# Substitutions in a minibinder against a Phytophthora BED-type domain protein

The binder covered a patch of strands and loops on a BED-type domain-containing protein from Phytophthora. The strands offered tryptophan, tyrosine and isoleucine side chains beside positively charged ones, while an adjoining loop presented polar groups, another tyrosine and acidic residues.

Target sequence, possibly a single domain of the protein: MLATPRPRSTFSNAQIAAYFYSPCRNQYDEPVPEYFRCRCWKIRKQTSRNGFTNLMQHVRSEHPTFQEEMLAATTAQTSSVAH

Starting sequence of the 94-residue minibinder: NNLDEILEEKVKEALKEAKKYKKEGVVINPIENFHHLFKQARELGSEKVINLVLEALKEIISKLKSPRALRVIIERVKKYGDKEFLEEVKKIIQ

Structure prediction before any mutation:
Amino acid sequence: MLATPRPRSTFSNAQIAAYFYSPCRNQYDEPVPEYFRCRCWKIRKQTSRNGFTNLMQHVRSEHPTFQEEMLAATTAQTSSVAH
Amino acid sequence: NNLDEILEEKVKEALKEAKKYKKEGVVINPIENFHHLFKQARELGSEKVINLVLEALKEIISKLKSPRALRVIIERVKKYGDKEFLEEVKKIIQ
């Protein structure tokens, strides 16, 4: 087993949430607190007191390849920045 | 499964979701999701599903009583760059 950690193979919940979700907006295009829309268009409510639990439950259930997807997206982005 | 039936169910789910949060006292604008479904129906060539999306939009938009909210919807839809969808939304608002 390789001893070196794999870069970006482990994403924080904040990174995962930022990748998959954006704030919901109301009829006046204002952000709706605690409501987020996933890339798959499903809405999830996430109160600040519960951290990321509900957002992550949806991602693990409905986007089971999220680590591979995010790694591919991150690698493409860092190819212009990586040194 | 038939692609039409799958898309019909997604339209019904999107409408149900839009209504769910109103019961909780929260208004969430579903227009971006309906634009996504409109594009899928157009790519499929399904006039039936296109009409289902437009009827769902009519139901949602008819409940917007504020001229400001209607203007905001139009401006948001303009940003999608989809002239066909914009014209359909304008027809509903008239």
């Amino acid at each position: 087993m390789l001893a070196t950690p794999r870069p970006r193979s482990t994403f924080s919940n904040a990174q995962i949430a930022a990748y998959f979700y954006s704030p919901c907006r109301n009829q006046y295009d204002e952000p709706v607190p605690e409501y987020f829309r996933c890339r798959c268009w499903k809405i999830r409510k996430q109160t600040s007191r519960n951290g990321f639990t509900n957002l992550m439950q949806h991602v693990r259930s409905e986007h089971p390849t999220f680590q591979e997807e995010m790694l591919a997206a991150t690698t493409a982005q860092t190819s212009s920045v990586a040194h | 499964n038939n692609l039409d039936e799958i898309l019909e169910e997604k339209v019904k789910e999107a409408l149900k979701e839009a209504k769910k949060y109103k019961k909780e006292g929260v208004v969430i604008n579903p227009i971006e999701n309906f634009h996504h479904l409109f594009k899928q129906a157009r790519e499929l060539g399904s006039e039936k599903v296109i009409n289902l999306v437009l009827e769902a939009l009519k139901e949602i938009i008819s409940k917007l009583k504020s001229p400001r909210a209607l203007r905001v919807i139009i401006e948001r839809v303009k940003k999608y760059g989809d002239k066909e969808f914009l014209e359909e939304v304008k027809k509903i608002i008239q």

All structures and outcomes here were computed, and no affinity was measured.

In the starting model, binder Glu17, Tyr21 and Glu24 in helix 1 lay against the part of the target formed by Tyr35 and Ile43. Binder helix 2 ran from the target loop to target Trp41, and helix 4 covered target Gln27 through Glu30. Each round applied substitutions to the best design so far, called the baseline.

Round 1. The predicted effect of H36I on binding, judged against the baseline, was a reduction. Binder His36 had rested against target Trp41 and hydrogen-bonded to it, whereas the variant could not be placed reliably. Isoleucine lacks both a flat ring and polar side-chain atoms, either of which may have mattered beside the tryptophan. His36 was kept.

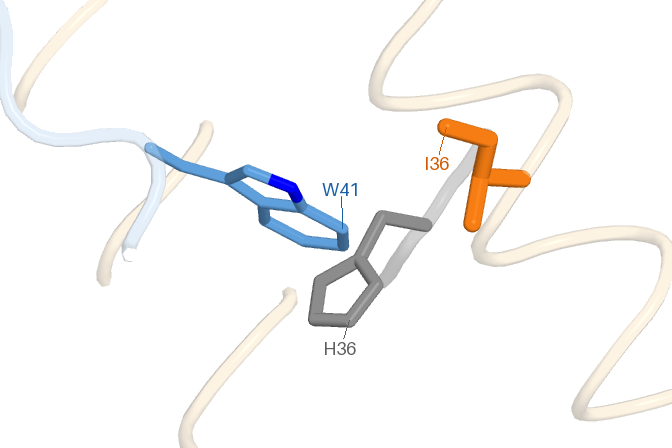
H36I beside target Trp41, with the old side chain in gray, the new one in orange and the target's residues in blue. Here and below, any dashes link polar atoms that lie close in one sampled model; some don't hold up in repeat predictions, and the text doesn't count them.

Round 2. In this binder, I28F/H36W/S66F reduced predicted binding. Binder Phe28 kept the isoleucine's contacts with target Cys24, Tyr35 and Ile43 and added Val32. Binder Trp36 still touched target Trp41 but lost the hydrogen bond, and binder Phe66, like the serine, only grazed target Tyr28. The larger rings may have fitted less well, although none could be blamed individually. The baseline stood.

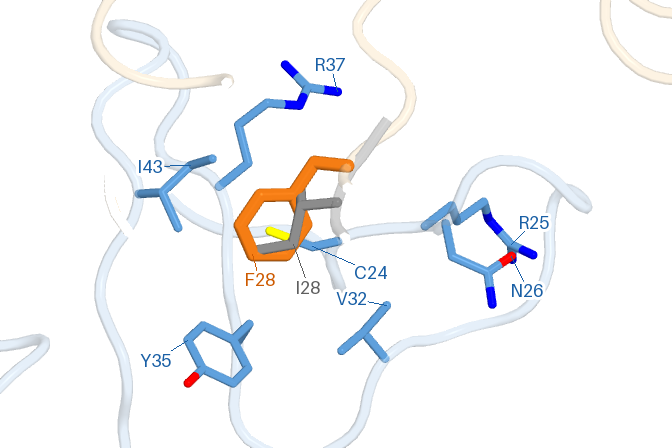
I28F among target Cys24, Val32, Tyr35 and Ile43.

Round 3. The V27Q/E32M/H36K change seemed to hurt predicted binding badly. Binder Val27 had touched target Gln27, and binder Glu32 and His36 had lain against target Trp41. With both areas altered, no dependable arrangement of the complex emerged, so the cause remained unresolved. The set was discarded.

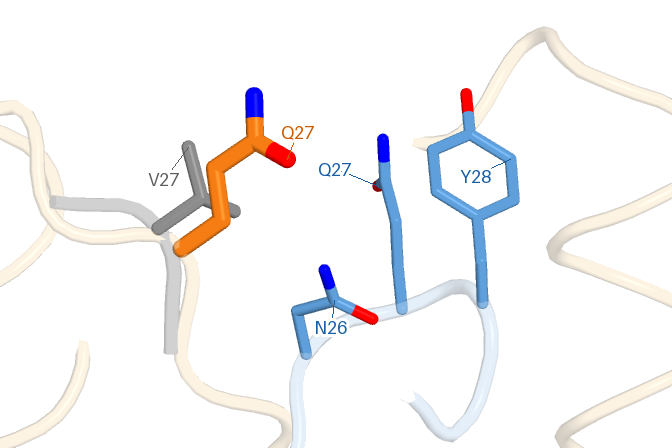
V27Q beside target Asn26, Gln27 and Tyr28.

Round 4. After R68M, the predicted affinity for the target was lower. Binder Arg68 had leaned on target Tyr28 and formed a salt bridge with target Glu30, and the uncharged methionine kept only the tyrosine contact. Binder Ala69 also lost touch with target Tyr28, so the missing charge pair need not have been the cause. Arginine stayed.

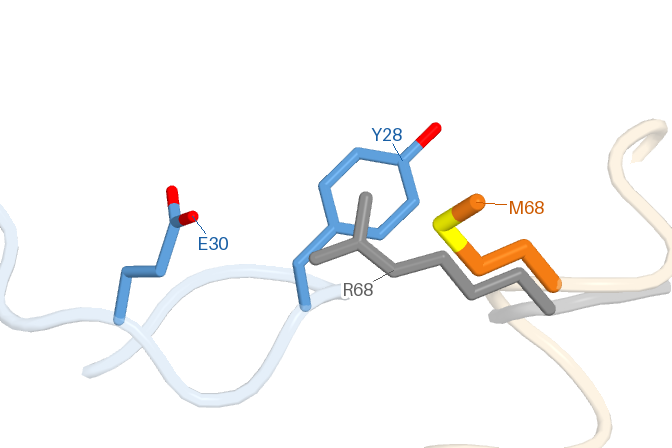
R68M with target Tyr28 and Glu30.

Round 5. This round logged S66M, with predicted affinity roughly maintained. In this binder loop, serine and methionine alike only brushed target Tyr28, which suggests that the longer, greasier side chain found little to cover. The substitution was not adopted.

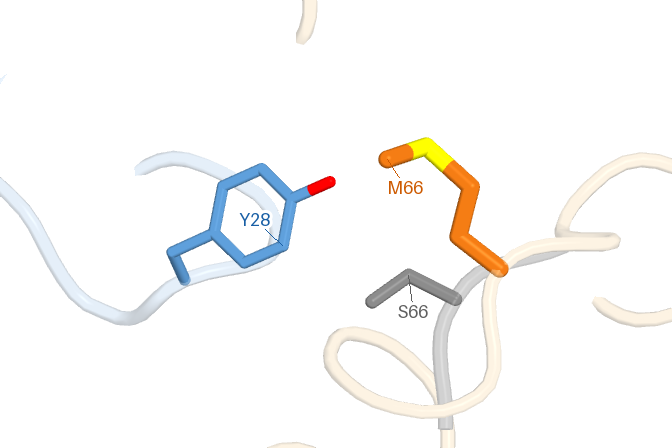
S66M near target Tyr28.

Round 6. E32D made predicted binding stronger. Binder residue 32, in helix 2, lay against target Trp41 before and after, so the contacts did not explain the gain. Aspartate keeps the negative charge on a shorter, less flexible side chain, which may have settled more easily beside the ring. E32D entered the baseline.

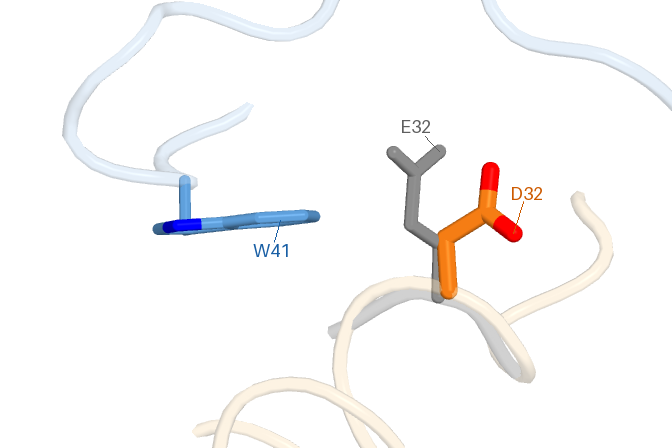
E32D beside target Trp41.

Round 7. The effect of N33D on computed binding, judged against the new baseline, was a large reduction. Binder Asp33 kept the asparagine's contact with target Trp41 and gained a salt bridge to target Arg37. However, the tryptophan lost its contact with binder Asp32 and its hydrogen bond to binder His36. Adjacent negative charges may have disturbed this face of helix 2, costing more than the salt bridge returned. N33D was dropped.

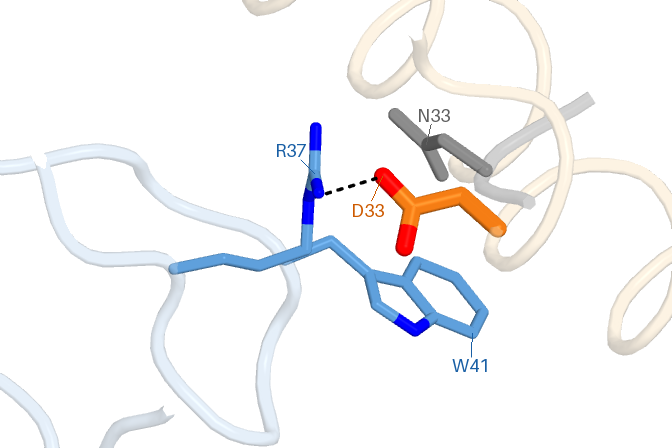
N33D with target Arg37 and Trp41.

Round 8. In this binder, A69L sharply reduced predicted binding. Binder Ala69, in helix 4, had sat against target Gln27 and Tyr28, and the leucine variant gave no trustworthy placement. An alanine that already touches its partner often has little room to grow, so crowding was a plausible cause. Alanine was retained.

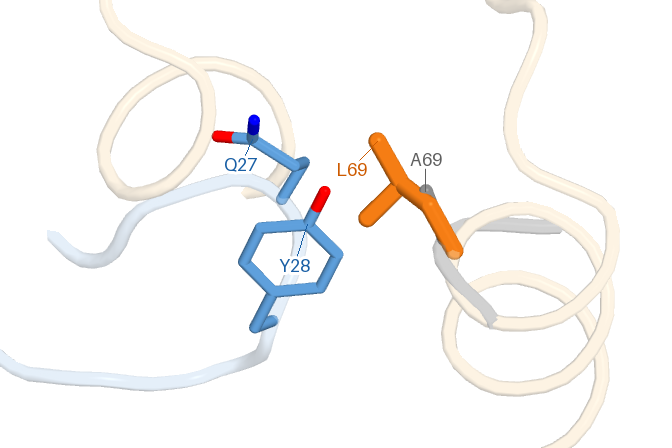
A69L near target Gln27 and Tyr28, with the variant laid onto the earlier design's pose.

Round 9. The N29S/N33F/V72M change seemed to help predicted binding. Binder Ser29 preserved the backbone hydrogen bond to target Arg25 but gave up contact with target Asn26. Binder Phe33 took over the contact with target Trp41, and binder Met72 kept target Tyr28 while losing Asp29. An aromatic partner for the tryptophan may have contributed, but no substitution was tested alone. All three were carried forward.

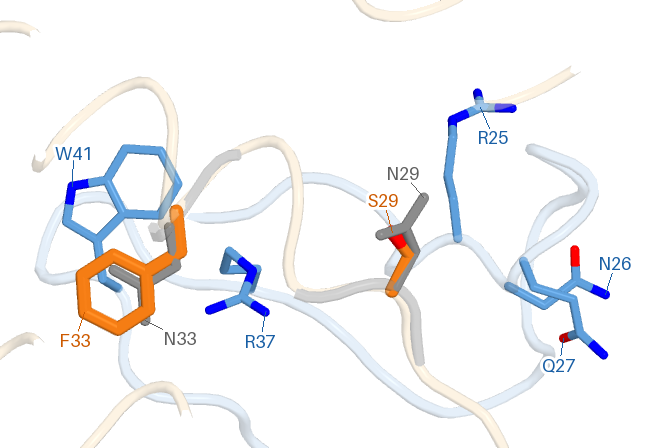
N29S and N33F with target Arg25, Asn26, Gln27, Arg37 and Trp41.

Round 10. After E17R/D32F/R68I/M72V, the expected affinity was far lower. In the baseline, binder Glu17 paired with target Arg37, binder Asp32 touched target Trp41, and binder Arg68 and Met72 covered target Tyr28. The variant's position was too uncertain to show new contacts. Repulsion between binder Arg17 and target Arg37 was one possible cause among several. None of the substitutions was kept.

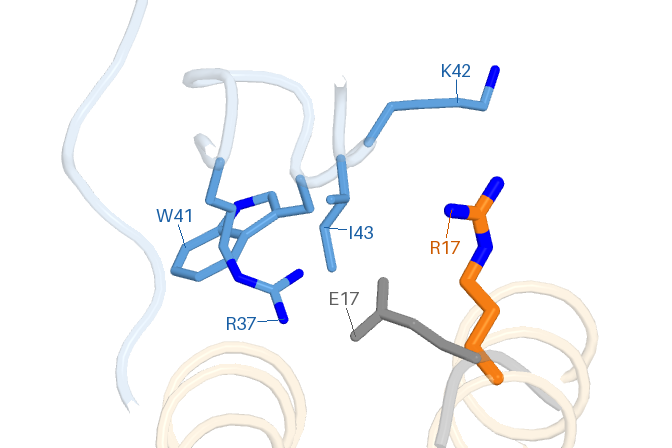
E17R near target Arg37, Trp41, Lys42 and Ile43, with the variant superimposed on the earlier design's pose.

Round 11. This round logged E17P/I28L/D32A, with predicted affinity greatly worsened. Binder Pro17 lost the glutamate's contacts with target Arg37 and Ile43, and proline can also distort a helix. Binder Leu28 traded target Tyr35 for Val32, while binder Ala32 scarcely reached target Trp41. These losses probably added up, and the baseline was unchanged.

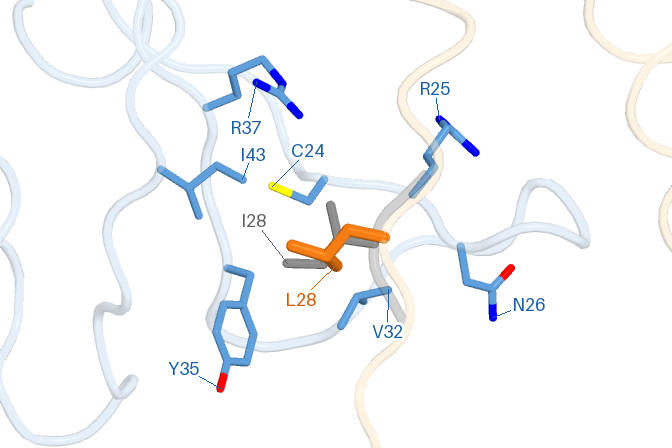
I28L among target Cys24, Val32, Tyr35 and Ile43.

Round 12. R68V made predicted binding essentially no different. Binder Val68 still touched target Tyr28 but could not pair with target Glu30. The salt bridge therefore appeared dispensable in this baseline, a reason not to blame its loss alone for the methionine result in round 4. Arginine remained in place.

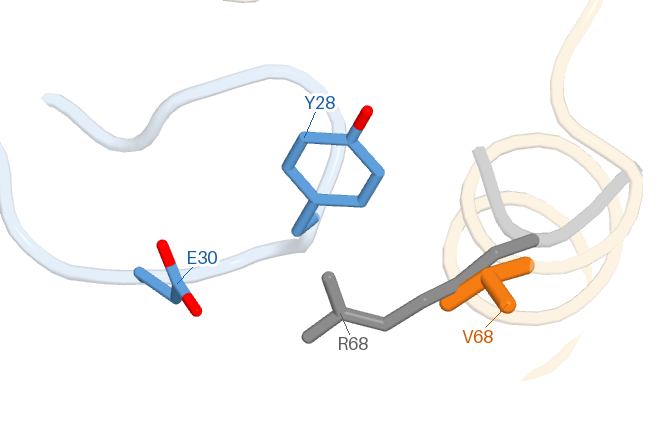
R68V with target Tyr28 and Glu30.

Round 13. The modelled effect of E17K/V27F/H36F on binding, judged against the baseline, was a steep reduction. Binder Lys17 gave up the salt bridge to target Arg37 and sat near target Lys42, a like charge. The binder shifted, and its Phe27 took over from its Ser29 in bonding to the backbone of target Arg25. Binder Phe36 touched target Cys40 and Trp41 without the histidine's hydrogen bond. Repulsion and added bulk may both have contributed, and the set was rejected.

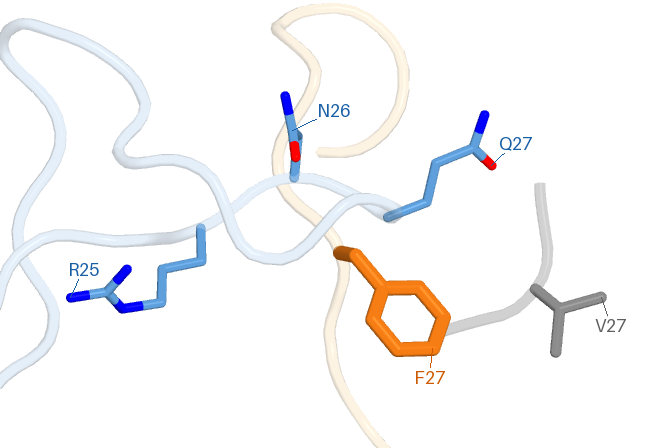
V27F near target Arg25, Asn26 and Gln27, with the old binder laid onto the new pose.

Round 14. In this binder, E17D greatly reduced predicted binding. Binder Asp17 had the glutamate's charge but held neither target Arg37 nor Ile43. Target Trp41 also lost its contacts with binder Asp32 and Phe33 and its hydrogen bond to binder His36. This single substitution suggested that reach mattered at position 17, and that charge alone was insufficient. Glutamate stayed.

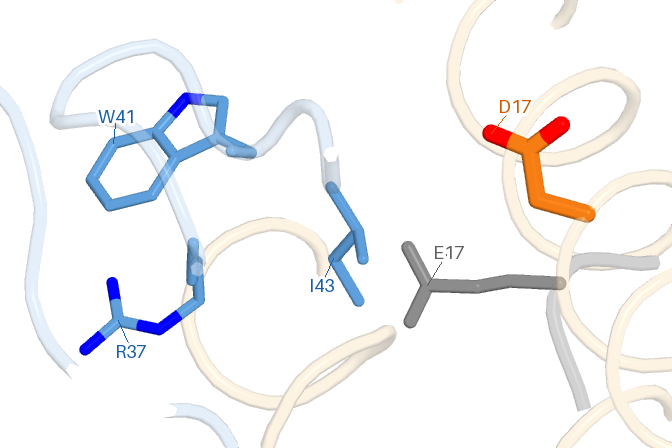
E17D with target Arg37, Trp41 and Ile43.

Round 15. The F33Q change seemed to do little to predicted binding. Binder Gln33 lay against target Trp41, as the phenylalanine had, and added a hydrogen bond to target Arg37. A ring was apparently unnecessary here, perhaps because the polar bond made up for the lost hydrophobic surface. The baseline kept phenylalanine.

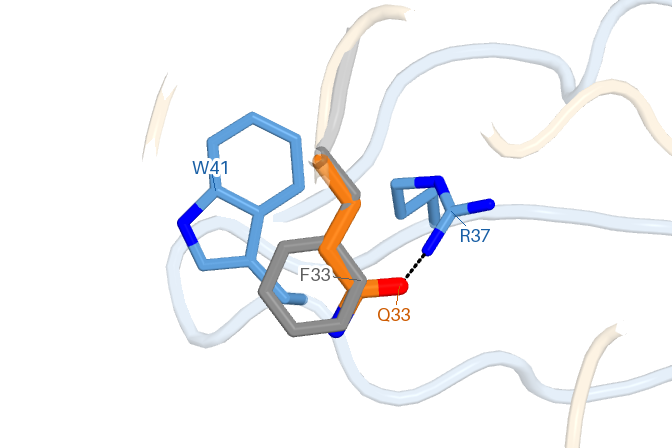
F33Q beside target Arg37 and Trp41.

Round 16. After Y21R/V26A/F33Y, the computed affinity was much lower. Binder Tyr21 had covered target Tyr35 and Ile43, binder Val26 had touched the same target tyrosine, and binder Phe33 had met target Trp41. No convincing complex was obtained for the variant. Thinner hydrophobic cover over the strands was a reasonable guess, although F33Y could not be cleared. The variant was set aside.

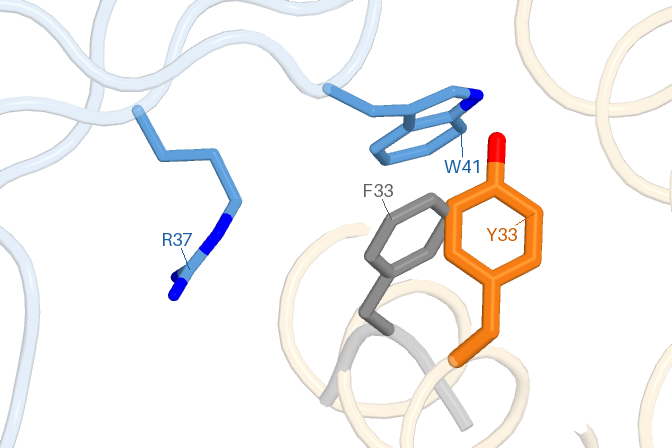
F33Y beside target Arg37 and Trp41.

Round 17. This round logged S29T/F33H/S66D/M72T, with predicted affinity improved. Binder Thr29 still hydrogen-bonded to the backbone of target Arg25 and now touched target Cys24 and Arg37, while binder His33 stayed against target Trp41. Binder Asp66 hydrogen-bonded to target Tyr28, which the serine had hardly reached, and binder Thr72 added target Gln27 and Asp29 to the methionine's contact. Elsewhere, binder Glu17 moved from target Arg37 to Lys42, and binder Ile28 left target Cys24 and Tyr35. A closer polar fit around the loop may have helped, but the credit belonged to the set, which became the baseline.

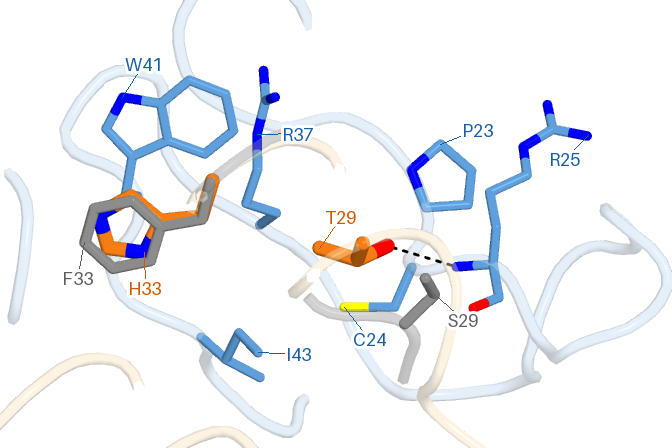
S29T and F33H near target Cys24, Arg25, Arg37 and Trp41, with the old binder superimposed on the new pose.

The round 17 design was the best overall. It differed from the start by N29T/E32D/N33H/S66D/V72T, was predicted to bind far better, and had a confidently modelled interface.

Final sequence: NNLDEILEEKVKEALKEAKKYKKEGVVITPIDHFHHLFKQARELGSEKVINLVLEALKEIISKLKDPRALRTIIERVKKYGDKEFLEEVKKIIQ

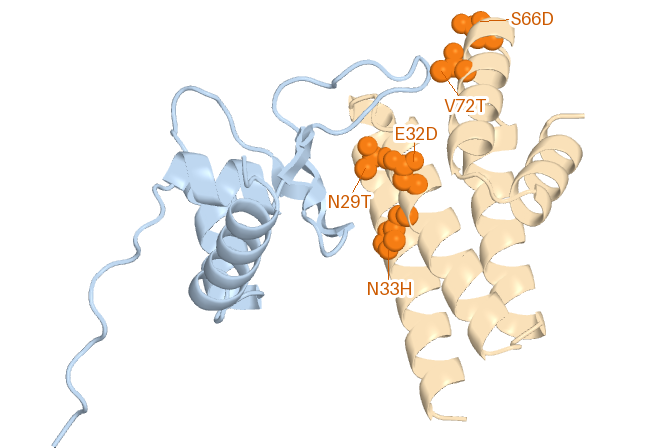
The whole final complex, with the target in pale blue, the binder in pale orange and the side chains that differ from the start as orange spheres.

Over the target's strands, the predictions favored a long acidic side chain at binder position 17, able to reach target Ile43 and a nearby positive charge. Binder Tyr21, Glu24 and Val26 gave target Tyr35 hydrophobic cover and a hydrogen bond, although none was tested alone. Around target Trp41, the favored binder residues were a short acid at 32, histidine at 36 and a largely neutral side chain, ringed or amide, at 33.

Along the target loop, the best model used binder residues 27 to 29 to bond to the backbone of target Arg25. It surrounded target Tyr28 with the binder's compact Asp66, Ala69 and Thr72, while arginine and valine had served about equally at binder position 68. The predictions argued most directly against shortening binder Glu17, placing aspartate at 33 or enlarging Ala69 to leucine, and less strongly against isoleucine at 36 or methionine at 68. Positive charge or proline at 17 also looked unfavorable, though each was tried only in combination.